Side-chain substitutions in a minibinder directed at the Rex repressor

A protein surface rich in exposed aliphatic side chains offers much nonpolar area to bury, but a partner must cover it without stranding the polar and charged groups nearby. This was the problem posed by a largely helical site on Rex, the redox-sensing transcriptional repressor of Caldicellulosiruptor saccharolyticus, against which variants of a 71-residue minibinder were compared. All structures, and every gain or loss in binding, were computed predictions that no experiment checked.

Target sequence: MFKKKNVSLAVVRRLPRYLRYVEDLLNHDIMRISSSELSQRMGYTASQVRQDFNNFGGFGQQGYGYSTQVLYENLVKILGLDKNFKMIIVGVGNLGQALANYANFYKKGFRLVGLFDVDPQKVGKSIRNIKIQHIDELKDFIKKNDVDIGVLCVPSEVAQEVANLMVEGGIKGIWNFTAKEIEVKDDVVVENVHLIDSLMVLSYKLNEKLLEKQEASQK

Starting binder sequence: GDDELAREVGRLVRKRMRQGGRLSRADQNRLLRAAKQLAEALEADGDDEDYAQLVKFASAILQDEFDDQNN

The predicted pose of the binder on its target:
Amino acid sequence: MFKKKNVSLAVVRRLPRYLRYVEDLLNHDIMRISSSELSQRMGYTASQVRQDFNNFGGFGQQGYGYSTQVLYENLVKILGLDKNFKMIIVGVGNLGQALANYANFYKKGFRLVGLFDVDPQKVGKSIRNIKIQHIDELKDFIKKNDVDIGVLCVPSEVAQEVANLMVEGGIKGIWNFTAKEIEVKDDVVVENVHLIDSLMVLSYKLNEKLLEKQEASQK
Amino acid sequence: GDDELAREVGRLVRKRMRQGGRLSRADQNRLLRAAKQLAEALEADGDDEDYAQLVKFASAILQDEFDDQNN
């Protein structure tokens, strides 16, 4: 039986889905759940659920299933949601403003502590009581405040330059919403978000429903 | 309905992809309007709140891209 050493990204990407379901169980006072119940709910095999959890030590499995509270606590720790990571947003355009106003970050234990832009019409204004600062203050702010995560929401043509500033300030991770593939030293974690790709997948799923409806009607 | 809005969004997103990320101002406006209406419809269903949020974020990034292209 192997301990966690080379856990695939596929396993890691499934963990938030497990967490959402386990949170729902706790909210309904359901204190135990089997791998069979999880697999049925998630659309996975029971073997897949057991393998996923076994990568992290099995989450205290006891014969007939798992404690919901123990699963929750372990998932939170593995995902780092108990660390209260400090987050900044660079680029306060439409996306940056939408992200800054998104309350779910707080609910998941992330702390938005800074906003940065180059536009003098934006600098000095506030979103959720966080003042937008000029990008010239970015590097020193990251260093002084031990900022963990930089959210990159700038135009693609300046994305690499801003990423370099974040790294120089000591950023530990970059959440990249730009279309630019950024290059940073290996000890900085990058998670790329491709929102338009996700929208295309939604379009595919909705189109699939239309084709099923047309076939059922035998038009 | 939601089906028509999703088809329009999908069509214009695919057109944008084929045209290297660019759309005419008319098509930009159609896409942003259809995406807004889709997000509102998904939000009203209650069970699709995560999808509604996805569409809202995607609309915001598209708006930023179009603003950049037009200026």

In the starting model, the binder met Rex through helices 1 and 3. Helix 1 lay along target residues L199, M200, L206 and L210. Helix 3 placed F57 and I61 against a nonpolar patch around target L95 and L195, and D64 beside target N94. Each mutant was compared with its parent, the best design at that point.

The V9I substitution in binder helix 1 decreased predicted affinity. Valine had rested against target L199, whereas isoleucine only grazed it. Binder V13 also lost contact with target M200, and binder I61 with target I196, although a salt bridge appeared between binder D3 and target K213. The extra carbon may have shifted how the helices sat on Rex. Valine was retained.

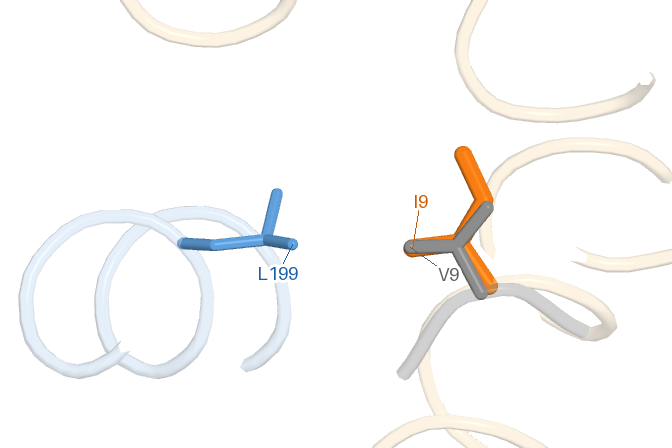
Binder substitution V9I beside target L199, with the old side chain in gray, the new one in orange and the target in blue. The close-ups each come from a single predicted structure, whose polar contacts are dashed; the description keeps to bonds found in a majority of the models.

With D68R, in helix 3, the modelled interaction became stronger. The aspartate had sat close to target E157, bringing like charges together. Arginine removed that pairing and lay against target P155, so relief of repulsion and added packing were both plausible contributors. This mutant became the parent.

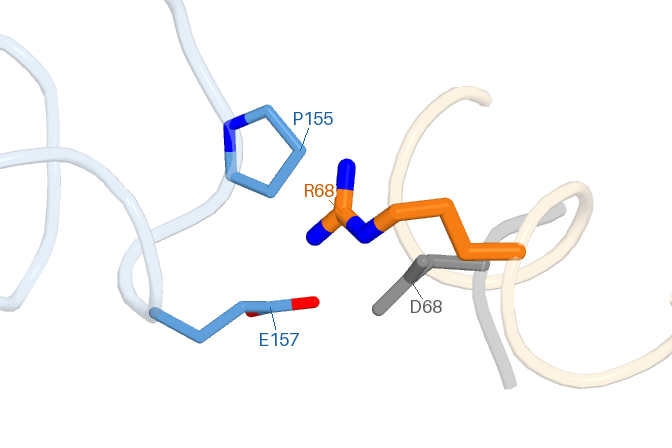
Binder substitution D68R with target P155 and E157.

Q53K, also in helix 3, was predicted to weaken binding greatly. Lysine lay against target Y102 just as glutamine had, but binder F57 lost its contact with target L195. New interactions of binder L54 with target L202, and of binder R68 with target E157, did not offset the loss. A positive charge may have been poorly accommodated here, although the contacts did not account for so large an effect. Q53 was kept.

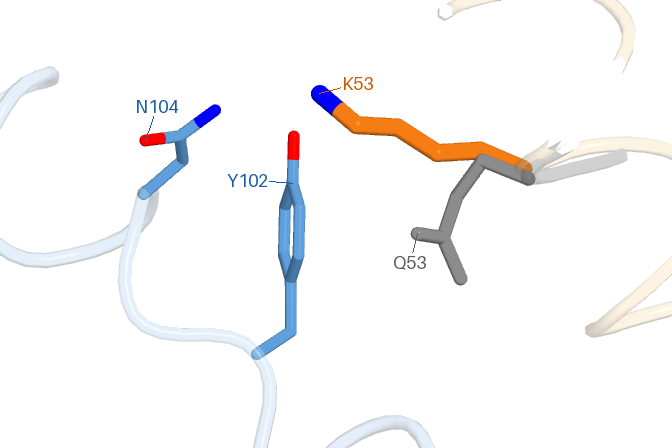
Binder substitution Q53K near target Y102 and N104.

Predicted affinity was lower for D3L/F57M, which was set aside. In helix 1, leucine packed against target K209, L210 and K213, where aspartate had made only marginal contact. In helix 3, methionine kept the contacts of F57 with target L99, Y102 and L195 but gave up L95 and A98. A flexible chain probably covered this patch less fully than a broad aromatic ring, though neither substitution was examined alone.

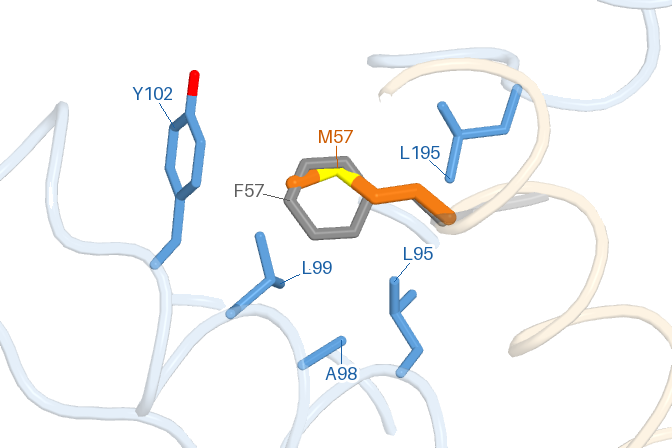
Binder substitution F57M among target L95, A98, L99, Y102 and L195.

V9W/D64Y was predicted to be severely damaging and was not retained. The mutant could not be placed reliably on Rex, so only the parent's contacts could be interpreted. There, binder V9 packed against target L199, while binder D64 hydrogen-bonded to target N94 and to the backbone of N94 and L95. A carboxylate suits backbone amide groups in a way that tyrosine cannot readily copy, and tryptophan needs far more room than valine. Either change could have disrupted the interface.

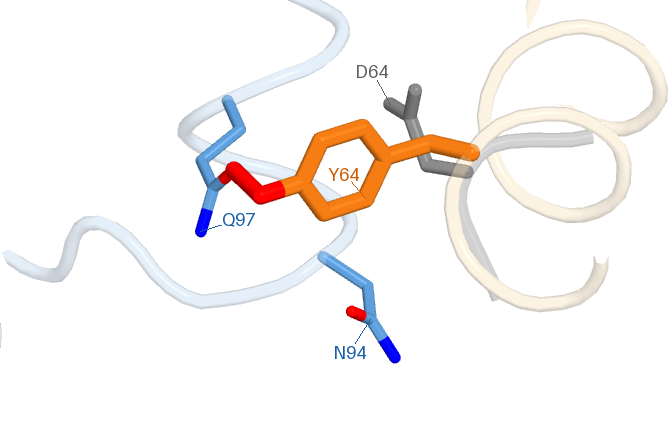
Binder substitution D64Y near target N94 and Q97, with the parent superimposed on the mutant's pose.

For G10S/L54F, the modelled interaction was much weaker, and the parent stood. Serine in helix 1 formed a hydrogen bond to target S203, while phenylalanine in helix 3 met target L195 instead of S198. Binder V9 and A58 both lost their packing against target L199, which binder V13 now reached. Added bulk at either position may have displaced the helices, at a cost that the new hydrogen bond did not repay.

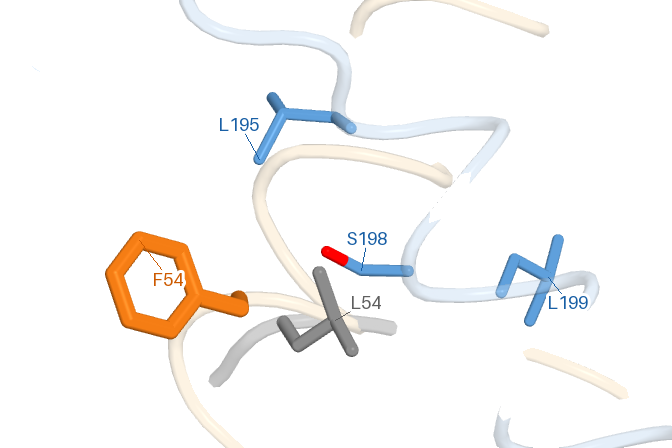
Binder substitution L54F with target L195, S198 and L199.

D2I/D48M increased predicted affinity. Isoleucine in helix 1 packed against target L206, which aspartate had scarcely reached. The loop residue D48 had lacked any steady partner, and methionine brushed target L206 and K209. Nonpolar groups probably suited the surroundings of this leucine better than carboxylates, even though binder Y51 lost a hydrogen bond to target K205. The individual contributions were not resolved, and both substitutions were carried forward.

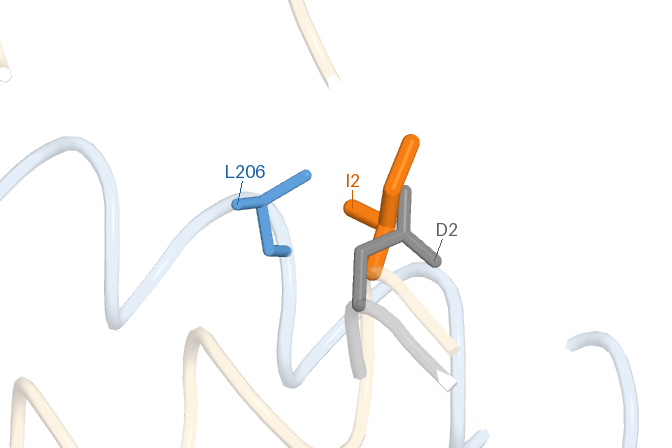
Binder substitution D2I beside target L206.

Q63K left predicted affinity essentially unchanged and was not adopted. Both side chains lay against target N94 from helix 3, suggesting that this contact did not require the glutamine amide. A new hydrogen bond between binder R7 and target N207 brought no evident benefit.

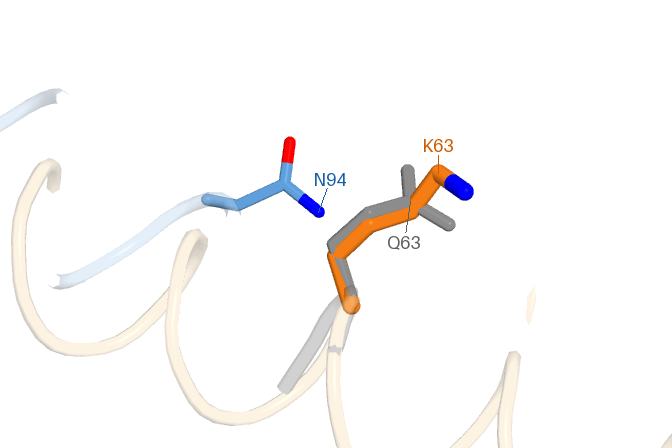
Binder substitution Q63K beside target N94.

I61Y was predicted to strengthen binding, and the mutant became the parent. From helix 3, tyrosine contacted target L95, L195 and I196, the same residues as isoleucine. An aromatic ring is chemically compatible with such a patch, but the unchanged partners left the improvement unexplained.

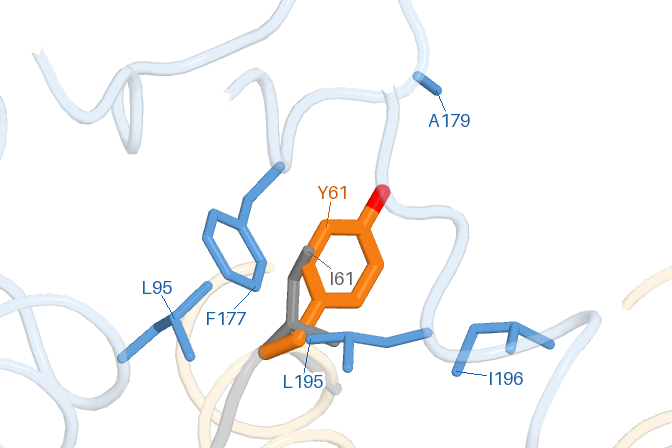
Binder substitution I61Y among target L95, F177, A179, L195 and I196.

In helix 1, V13L was predicted to be tolerated, with no clear gain. The longer leucine kept the contact with target M200 and extended to L199, while the backbone of binder A6 lost a hydrogen bond to target S203. These changes may have offset each other, and valine remained.

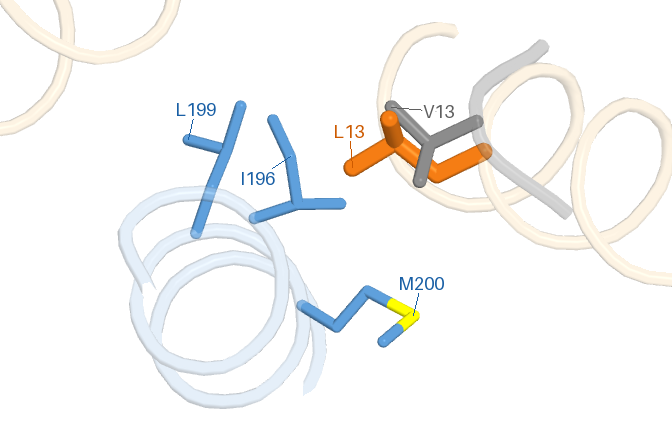
Binder substitution V13L with target I196, L199 and M200.

The modelled interaction was about as strong with L62M as without it. Methionine took over the packing of this helix 3 leucine against target I196, as might be expected of a similarly sized nonpolar residue. Several helix 1 contacts lapsed and binder Y51 regained its hydrogen bond to target K205. The parent was kept.

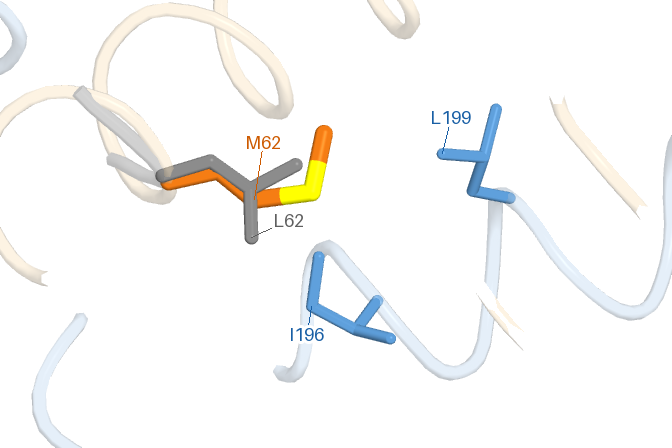
Binder substitution L62M near target I196 and L199.

A58M lowered predicted affinity and was discarded. Alanine in helix 3 had packed against target L199, and methionine reached I196 as well. In helix 1, however, binder A6 lost its interactions with target S203 and L206, and binder V13 parted from target M200. The longer side chain may have propped the binder away from the target helix, although L62M had lost similar contacts without penalty.

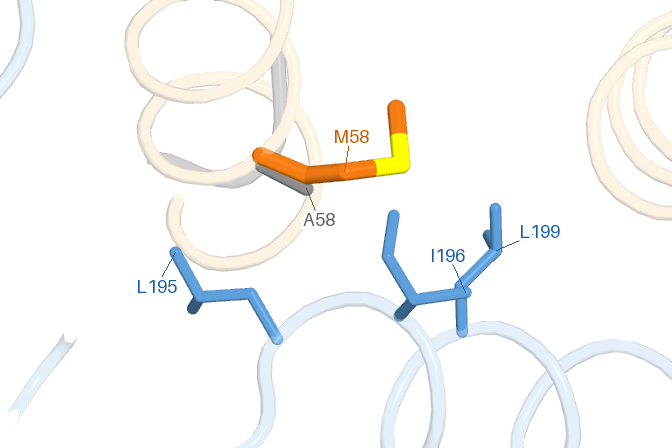
Binder substitution A58M with target L195, I196 and L199.

Y51D, in helix 3, gave a slightly higher predicted affinity and was carried forward. Aspartate maintained the contact that tyrosine had made with target L202. Its charge may have complemented nearby target K205, but no new salt bridge appeared in this mutant, so the reason for the small gain remained uncertain.

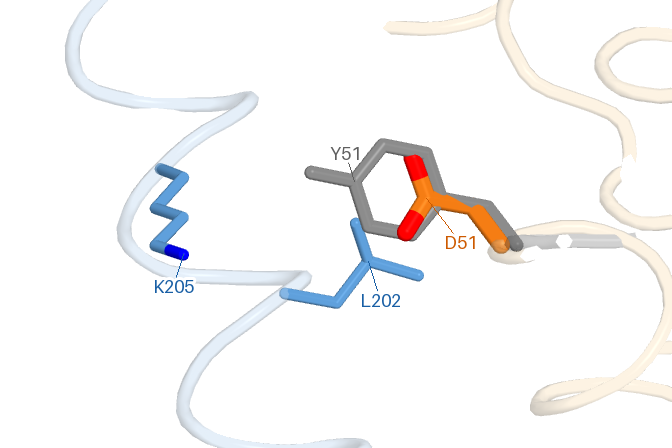
Binder substitution Y51D near target L202 and K205.

I2E/Q63S made no appreciable difference to predicted affinity, and neither substitution was kept. Glutamate largely gave up the packing of binder I2 against target L206, while serine hydrogen-bonded to target N94 where glutamine had simply rested against it. Binder M48 now packed against target L206, and binder D51 formed a salt bridge with target K205, which may have compensated for the lost isoleucine.

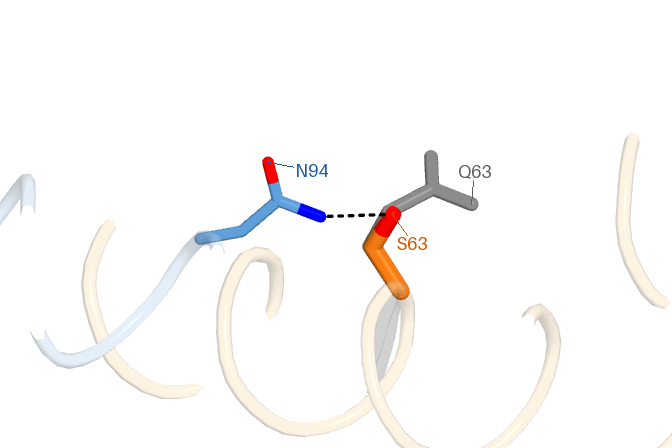
Binder substitution Q63S beside target N94.

Y61S was predicted to be tolerated, leaving affinity near that of the parent. Serine only skimmed target L95 and L195 and no longer reached I196, while binder R7 gained a hydrogen bond to target N207. Since so small a residue matched tyrosine, the earlier advantage over isoleucine could not be assigned simply to greater burial. Serine and tyrosine both carry a hydroxyl and lack beta-branching, but the contacts established neither feature as the cause. Tyrosine stayed.

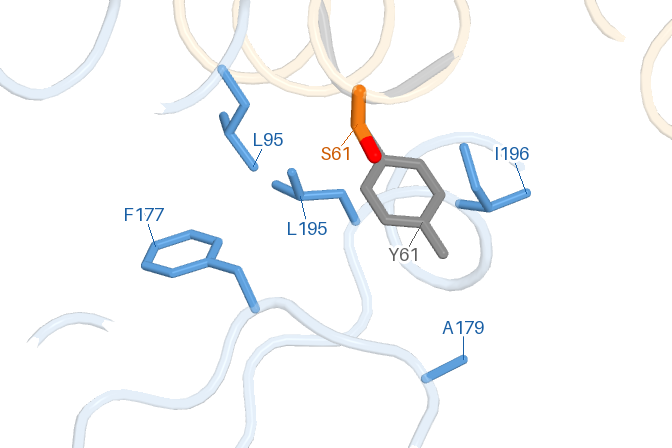
Binder substitution Y61S among target L95, F177, A179, L195 and I196.

With R16M/Q63H, the strength of the modelled interaction hardly changed, and the parent was retained. Methionine in helix 1, like arginine before it, made only glancing contact with target I196, and histidine replaced glutamine against target N94. Both positions appeared to be peripheral.

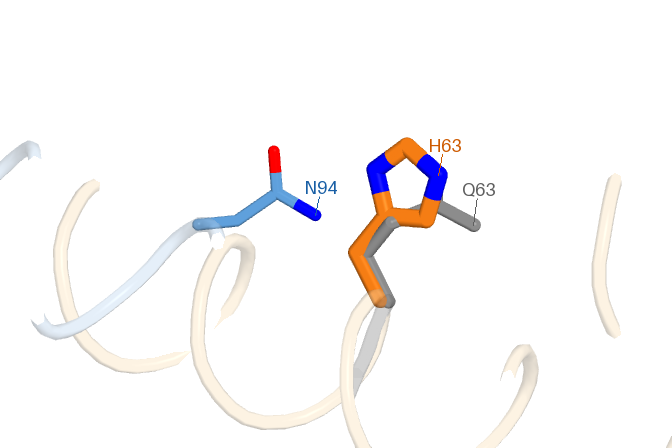
Binder substitution Q63H beside target N94.

The best design overall was D2I/D48M/Y51D/I61Y/D68R. Its predicted affinity was far higher than that of the starting binder, and its interface was modelled with confidence.

Final binder sequence: GIDELAREVGRLVRKRMRQGGRLSRADQNRLLRAAKQLAEALEADGDMEDDAQLVKFASAYLQDEFDRQNN

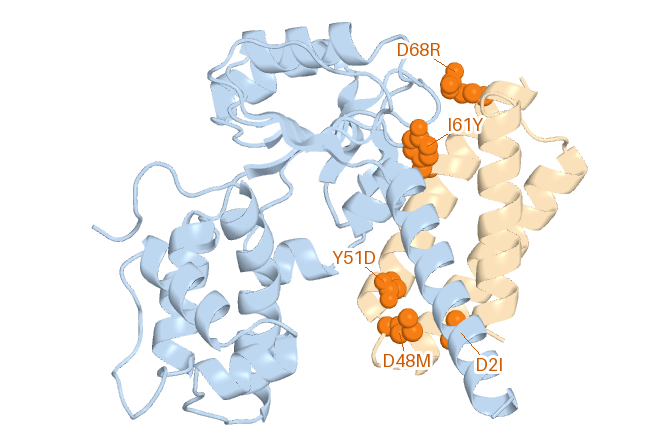
The final complex, with Rex in pale blue, the binder in pale orange and the side chains that differ from the start as orange spheres.

Taken together, the predictions favored a closely fitted nonpolar center. Binder F57 spanned target L95, A98, L99, Y102 and L195, while the compact V9 and A58 met target L199 and binder L54 lay against target S198 and L202. Every mutant that enlarged binder position 9, 54 or 58 had lower predicted affinity, though some carried a second substitution. Binder positions 13 and 62 accepted similar nonpolar residues, position 61 did as well with serine as with tyrosine, and position 63 took varied polar side chains.

Around that center, the predictions favored keeping binder D64 against the backbone of target N94 and L95, and a nonpolar side chain from binder position 2 or 48 near target L206. They also favored complementary charges: binder R68 paired with target E157 in the final model, binder D50 paired with target R20, and aspartate was slightly preferred at binder position 51. The changes to avoid were an acid facing target E157, lysine in place of binder Q53, added bulk around target L199 and, on the evidence of double mutants only, replacement of binder F57 or D64.